# Mutations in a minibinder against a Castellaniella N-acetyltransferase

The target was an N-acetyltransferase from Castellaniella.

Target sequence: MRAMLLRTLHPADLPGLDLIQTHCYAPSMLELADVLAGRLRAVPDWIWGVQDDEGLCAYLFTYPTRLGHLSPLNGNFHPAPDGDTLYLHDLAIHPRARGRGLAQRLIRHAWTRGRKAGLRHSALISVQDSERFWAAHGYRTRTELDDRQRACLAGYEQPARYMTRPLD

Starting binder sequence: MSEEEEEALRRKAEEIYEENKHLLKAPAKLVAYVARGYLHVFLFNDEDVMLIRIRREGGRFKYELKVFRWREEQ

Co-folded model of the target and the binder:
């Protein structure tokens, strides 16, 4: 069984990050490489990936924010100093690495780090029919959204759902 | 994309880099891959990165080029 190293990501990982997203998402859902780089600069302690012997094969972008904040597609991250919520913005697994529990490894790692930081919730937008996957991880869809939240959600390819869970 | 077409795009990307390498603060390592009809090229060092996305269209090379720093100065 191949060694799968979970680690923080660095600017040098940008080509691998871009490659993975091109295999995982429809063109309308791809994020600009300079936005990815900006996030690596803004929240270096909240972005992780998994590396195998062929290179980076999975990643998870997170940051601390306030419950009820939705992260726009192609938006920069603006972590909230008083935030209570671990936001999971983008989880992607290269097709060559699927079926090896990497999504669960990354999610559990992020939860552990969020709990250590005192975050009390986790939130995300589910896309590409992933609602059931996230529900199995304890997230629930929130349907009572204000106009600002709905506008942000509408920027994603539909169907897209805002989902939250307690972190404790 | 054929191997011959990909190689032509890689040669053009290297020309673009050579013509623009003064925009980078240091010599760069090239990493590239093909996806969705483009060659995606990353030329990076510890300070900055040049991104080139390139394809052949109508017998001509069509490309986008962007340079940015890994760290923004305040």

All structures and binding outcomes described here were predicted by computation, and none came from an experiment.

## The binder's second strand

Mutant 1. According to the model, Phe42→Asn likely had no real effect on binding. In the starting design, this second-strand phenylalanine lay against Leu14, Pro15 and Asp18 in a helical stretch of the target. Asparagine traded that packing for a hydrogen bond to Asp18, and the binder shifted position.

Binder Tyr33 moved its packing from target Asp18 and Leu19 to Thr22 and Leu30, binder Arg36 hydrogen-bonded to the Leu30 backbone, and binder Val31 left Pro15. The new contacts may have offset the lost ones. The starting design remained the current lead.

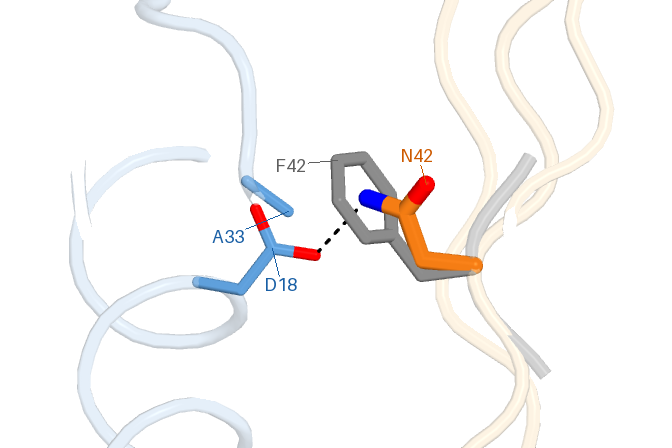
Phe42→Asn near target Asp18 and Ala33, with the old binder laid onto the new pose, the old side chain in gray, the new one in orange and target residues in blue. In every panel, a dashed line is a polar contact in that particular model; the text goes by what most predictions agree on, which may be fewer bonds.

Mutant 2. Introduced into the current lead, Phe42→Tyr produced a predicted loss in binding. Where phenylalanine had rested on target Leu14, Pro15 and Asp18, the tyrosine mutant could not be placed reliably. Tyrosine adds only a hydroxyl, so the site may have lacked room or a hydrogen-bonding partner at the tip of the ring. The mutation was dropped.

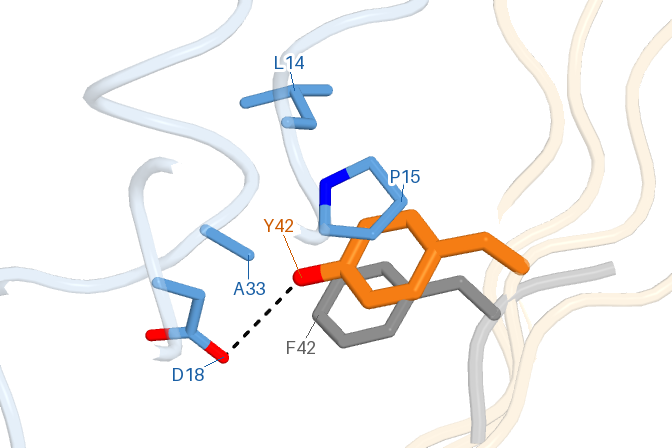
Phe42→Tyr with target Leu14, Pro15, Asp18 and Ala33.

Mutant 3. With Phe44→Met in place, the binder was predicted to outperform the current lead by a wide margin. Phe44, further along the second strand, had touched target Ala12 and Pro15, whereas methionine touched only Pro15. Binder Tyr33 gained hydrogen bonds to target Thr22 and the Asp18 backbone, and binder Arg36 came against Thr22, although binder Arg69 lost its backbone hydrogen bond to target Arg41.

A flexible side chain in place of a rigid ring may have let the sheet settle better against the helix, with the benefit appearing at other positions. This mutant became the current lead.

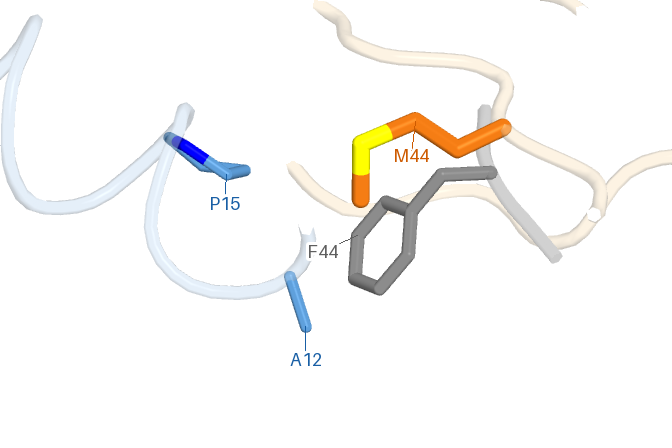
Phe44→Met beside target Ala12 and Pro15.

## The first two strands and their connecting loop

Mutant 4. The mutation evaluated was Tyr33→Ser, and the result was a far looser predicted binder than the current lead. From the first strand, tyrosine had covered target Asp18 and Leu19 while hydrogen-bonding to Thr22 and to the side chain and backbone of Asp18. Serine retained only the contact with Leu19.

Binder His40 picked up a hydrogen bond to Asp18, and binder Arg36 lost contact with target Pro27. Serine also carries a hydroxyl, but it probably lacked the reach and surface of the ring. It was not kept.

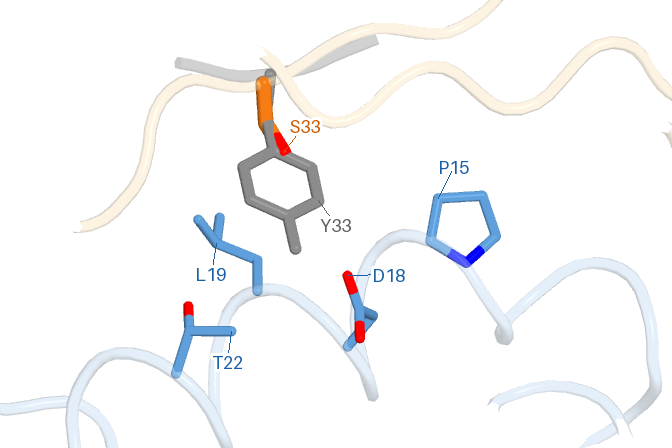
Tyr33→Ser with target Pro15, Asp18, Leu19 and Thr22.

Mutant 5. Introducing Phe42→Met gave a steep decline in computed binding. No dependable arrangement of the complex emerged to replace the one in which the ring met target Leu14, Pro15 and Asp18. The exchange that had helped at binder position 44 thus failed two residues away, perhaps because a flexible chain could not reproduce the ring's broad, flat contact. Phe42 stayed.

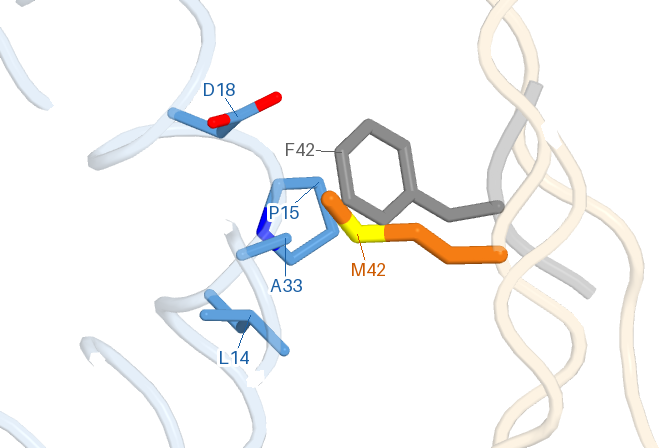
Phe42→Met among target Leu14, Pro15, Asp18 and Ala33.

Mutant 6. The model indicated that Arg36→Met likely diminished binding. From the loop after the first strand, arginine had hydrogen-bonded to the backbone of target Thr22 and Tyr25 and leaned on Thr22 and Pro27. Methionine touched target Leu30 instead.

Binder Tyr33 lost its hydrogen bonds to Thr22 and the Asp18 backbone. Binder Phe68 moved from target Asp34 toward Gly38 and Arg41, while binder Leu51 met Asp34. Backbone carbonyls at the end of a helix suit a positively charged hydrogen-bond donor, which may explain why methionine fell short. The current lead was unchanged.

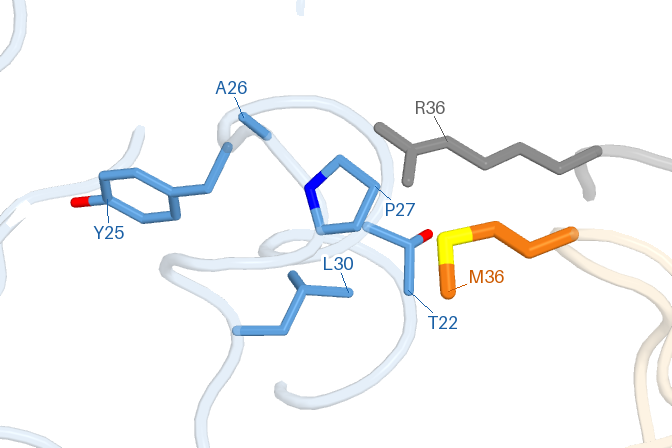
Arg36→Met near target Thr22, Tyr25, Pro27 and Leu30.

## The binder's C-terminal loop and the aromatic face of its sheet

Mutant 7. Placed in the current lead, Glu72→Gln produced a large loss in predicted binding. The glutamate, in the binder's C-terminal loop, had formed a salt bridge with target Arg41, and without it the binder's position became uncertain. Glutamine is nearly the same size but neutral, which suggested that the negative charge mattered. Glu72 was retained.

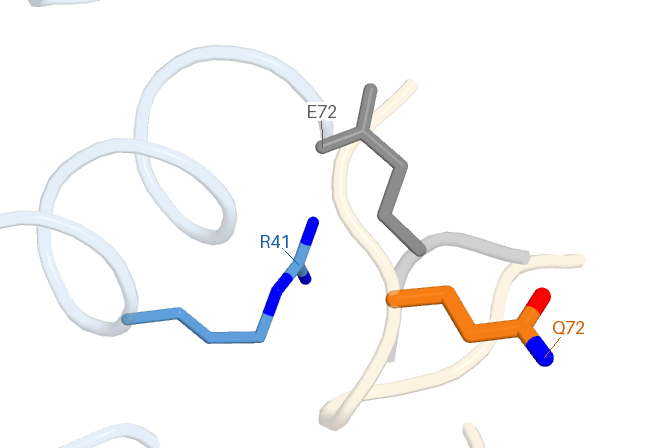
Glu72→Gln beside target Arg41.

Mutant 8. Carrying Phe42→Arg, the binder fell far short of the current lead in the prediction. The model found no convincing bound arrangement, so no new contacts could be assigned. Target Asp18 was a possible charge partner, but the cost of putting a long, charged side chain against target Leu14 and Pro15 may have outweighed that attraction. The mutation was set aside.

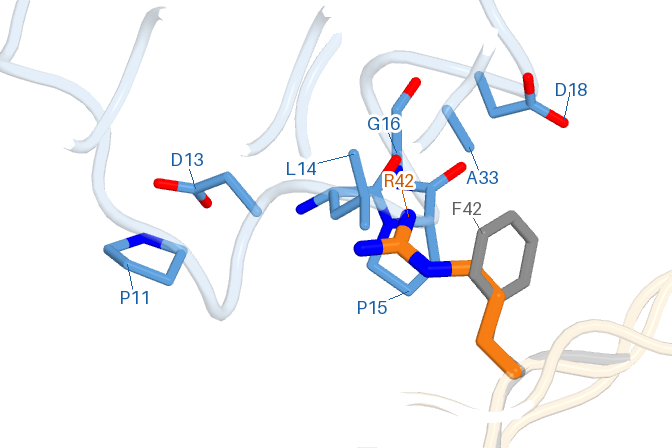
Phe42→Arg, with the mutant laid onto the earlier design's pose, near target Pro11, Leu14, Pro15, Asp18 and Ala33.

Mutant 9. Next came Phe68→Asn, which made a much looser binder than the current lead in the model. Phe68, on the binder's fourth strand, had rested against Asp34 and Ala37 on another target helix. The asparagine mutant had no well-defined placement. A small polar amide was probably a poor cover for the nonpolar surface around Ala37, and it was not carried forward.

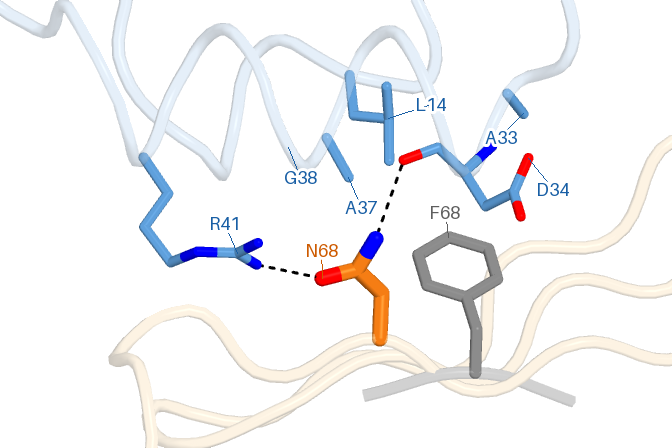
Phe68→Asn with target Leu14, Ala33, Asp34, Ala37, Gly38 and Arg41.

Mutant 10. Substituting Phe68→Tyr brought a sharp decline in predicted binding. Although tyrosine preserved the ring that had met target Asp34 and Ala37, the complex could not be modelled with confidence. Aromatic character alone was apparently insufficient, and the hydroxyl may have been crowded or buried without a partner. The current lead stood.

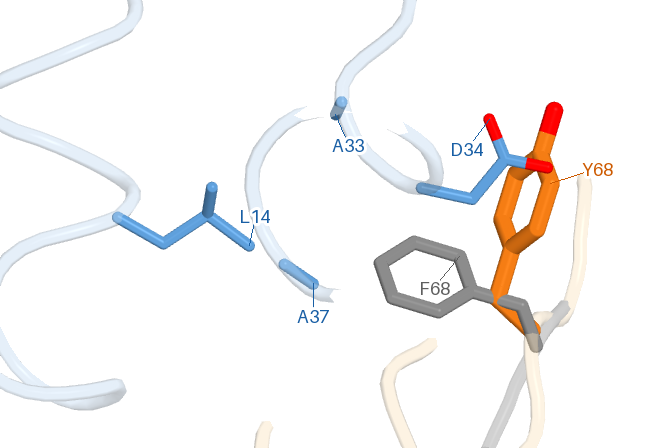
Phe68→Tyr, with the mutant laid onto the earlier design's pose, near target Leu14, Ala33, Asp34 and Ala37.

Mutant 11. By the model's account, Tyr33→Leu likely weakened binding severely. Tyrosine had both packed against target Asp18 and Leu19 and hydrogen-bonded to Asp18 and Thr22, while the leucine mutant gave no trustworthy structure of the complex. Taken with the serine result, this suggested that neither a hydroxyl nor nonpolar bulk was enough alone. Tyr33 stayed.

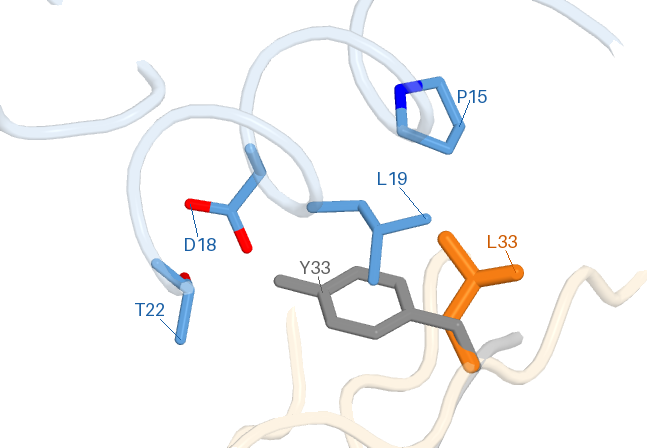
Tyr33→Leu facing target Pro15, Asp18, Leu19 and Thr22.

Mutant 12. Made in the current lead, Phe68→Gly produced a large computed loss in binding. It removed the side chain that had covered target Asp34 and Ala37, and the binding mode was left unresolved. Glycine can also destabilize a strand, but the similar results with asparagine and tyrosine pointed to a specific fit for phenylalanine. The mutation was discarded.

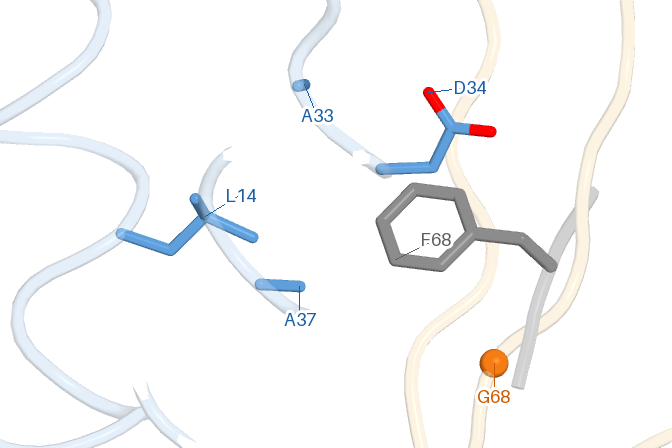
Phe68→Gly with target Leu14, Ala33, Asp34 and Ala37.

## Around target Thr22

Mutant 13. With Arg36→Lys in place, the binder outperformed the current lead in predicted binding. Lysine still lay against target Thr22, but it lacked arginine's contact with Pro27 and its hydrogen bonds to the Thr22 and Tyr25 backbone. Binder Tyr33 exchanged its hydrogen bond to Thr22 for one to the backbone of target Leu19.

These contacts did not readily explain the gain. Unlike methionine, lysine kept the positive charge, and its slimmer tip may have fitted more easily than arginine's. This mutant, carrying Met44 and Lys36, became the current lead.

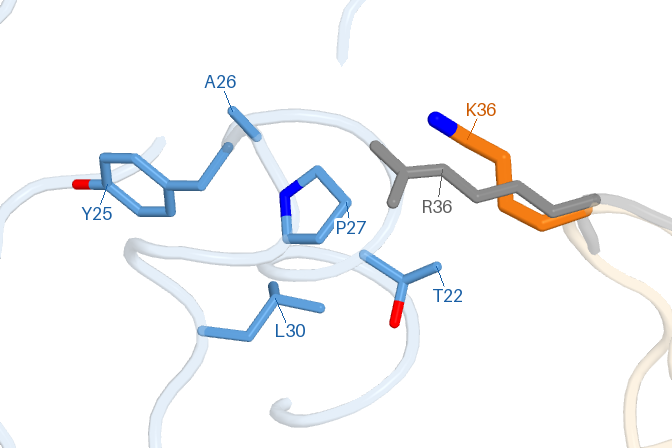
Arg36→Lys near target Thr22, Tyr25, Pro27 and Leu30.

Mutant 14. His40→Arg was evaluated, and the resulting binder was predicted to be far tighter than the current lead. Histidine, on the second strand, had only grazed target Asp18. Arginine formed a salt bridge with it and also lay along target Thr22, probably because its greater length and dependable charge suited the carboxylate.

Binder Tyr33 gained packing and a backbone hydrogen bond at target Pro15, and binder Lys36 hydrogen-bonded to the backbone of target Tyr25. Binder Phe68 lost touch with target Ala33 and Asp34. Arg40 joined Met44 and Lys36 in the current lead.

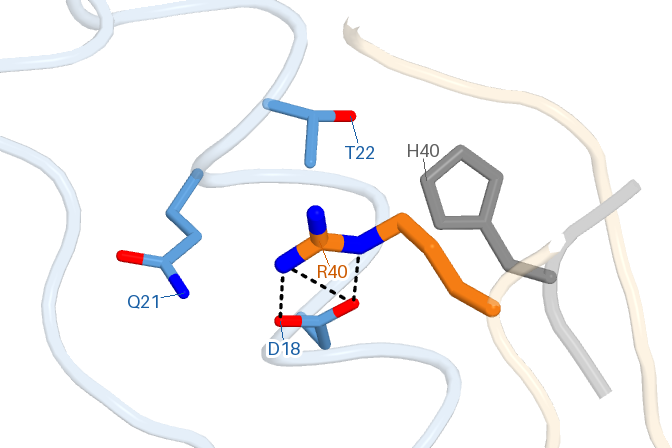
His40→Arg with target Asp18, Gln21 and Thr22.

## Around target Asp34 and Pro15

Mutant 15. The model suggested that Lys66→Gln likely reduced binding. On the fourth strand, lysine had lain against target Asp34 and formed a salt bridge with it. Glutamine kept the packing but offered a neutral hydrogen bond, and binder Tyr33 lost its packing against target Pro15. The hydrogen bond apparently did not make up for the charge pair, so Lys66 stayed.

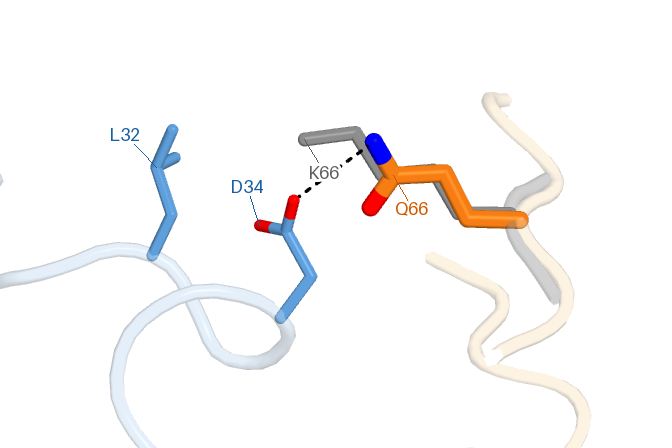
Lys66→Gln beside target Leu32 and Asp34.

Mutant 16. Introduced into the current lead, Met44→Leu produced essentially no net change in predicted binding. Leucine touched target Pro15 as methionine had, and no other contacts changed. The position seemed to suit a medium-sized nonpolar side chain, with no special need for sulfur. The current lead kept Met44.

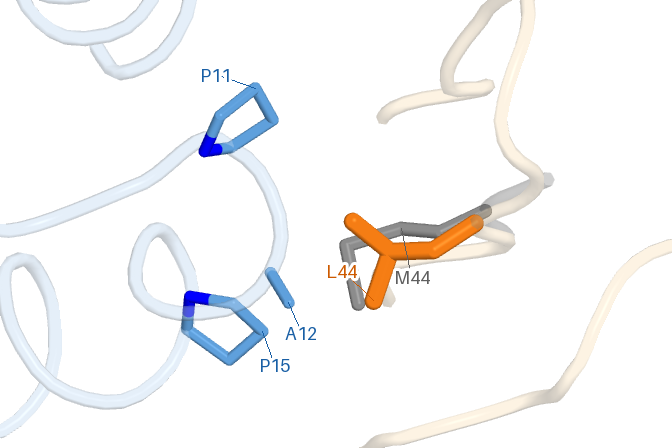
Met44→Leu with target Pro11, Ala12 and Pro15.

Mutant 17. With Leu51→Glu in place, the binder underperformed the current lead in the model. Leucine, on the third strand, had sat against target Ala33 and Asp34, whereas glutamate hardly reached Ala33. A negative charge near Asp34 may have added repulsion to the lost packing.

Elsewhere, binder Phe68 moved from target Gly38 and Arg41 to Leu14, and binder Tyr33 lost its packing against target Pro15. New contacts from binder Lys36 to target Pro27 and from binder Phe42 to target Ala33 did not compensate. Leu51 was retained.

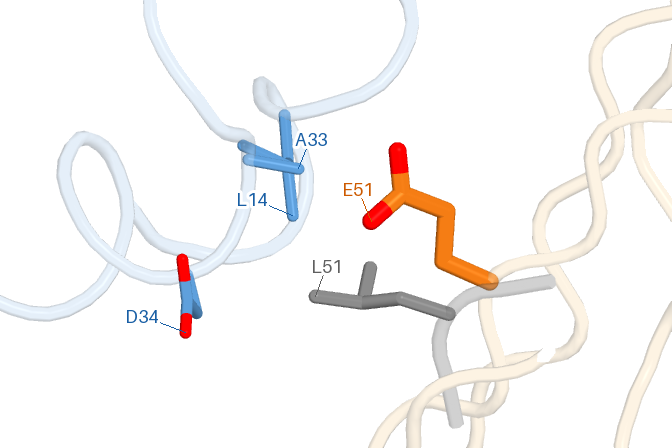
Leu51→Glu near target Leu14, Ala33 and Asp34.

## The interface as a whole

The best design overall was mutant 14, which combined Phe44→Met, Arg36→Lys and His40→Arg. It was predicted to bind far better than the starting design, and its interface was modelled with confidence.

Final binder sequence: MSEEEEEALRRKAEEIYEENKHLLKAPAKLVAYVAKGYLRVFLMNDEDVMLIRIRREGGRFKYELKVFRWREEQ

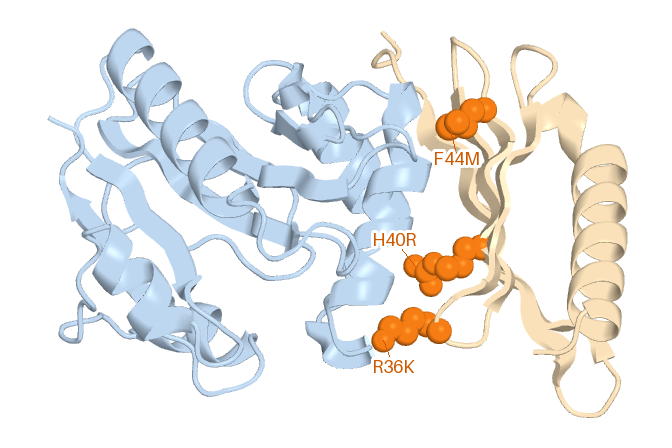
The whole final complex, with the target in pale blue, the binder in pale orange and the side chains that differ from the start as orange spheres.

Along target Leu14 to Thr22, the predictions favored a combination of rings and positive charges. Binder position 33 did best with tyrosine, which supplied both packing and hydrogen bonds. Position 40 favored arginine, paired with target Asp18, and position 36 favored lysine near the end of the helix. Position 44 suited methionine or leucine against target Pro15. Nothing improved on phenylalanine at position 42, and only asparagine matched it, in the starting design and with a shifted pose.

Along target Ala33 to Arg41, the predictions favored nonpolar Leu51 and Phe68 on the binder, flanked by complementary charges: Lys66 by target Asp34 and Glu72 by target Arg41. In the final model, Glu72 touched Arg41 without the earlier salt bridge. Binder Val31, Ala35, Arg69 and Trp70 also contacted the target, but their preferences were untested.

The changes to avoid, by these predictions, were neutral replacements at binder positions 36, 66 and 72, an acidic residue at 51, and smaller side chains at 33 or 68. Methionine or arginine at 42 was also disfavored, as was even the addition of a hydroxyl to Phe42 or Phe68.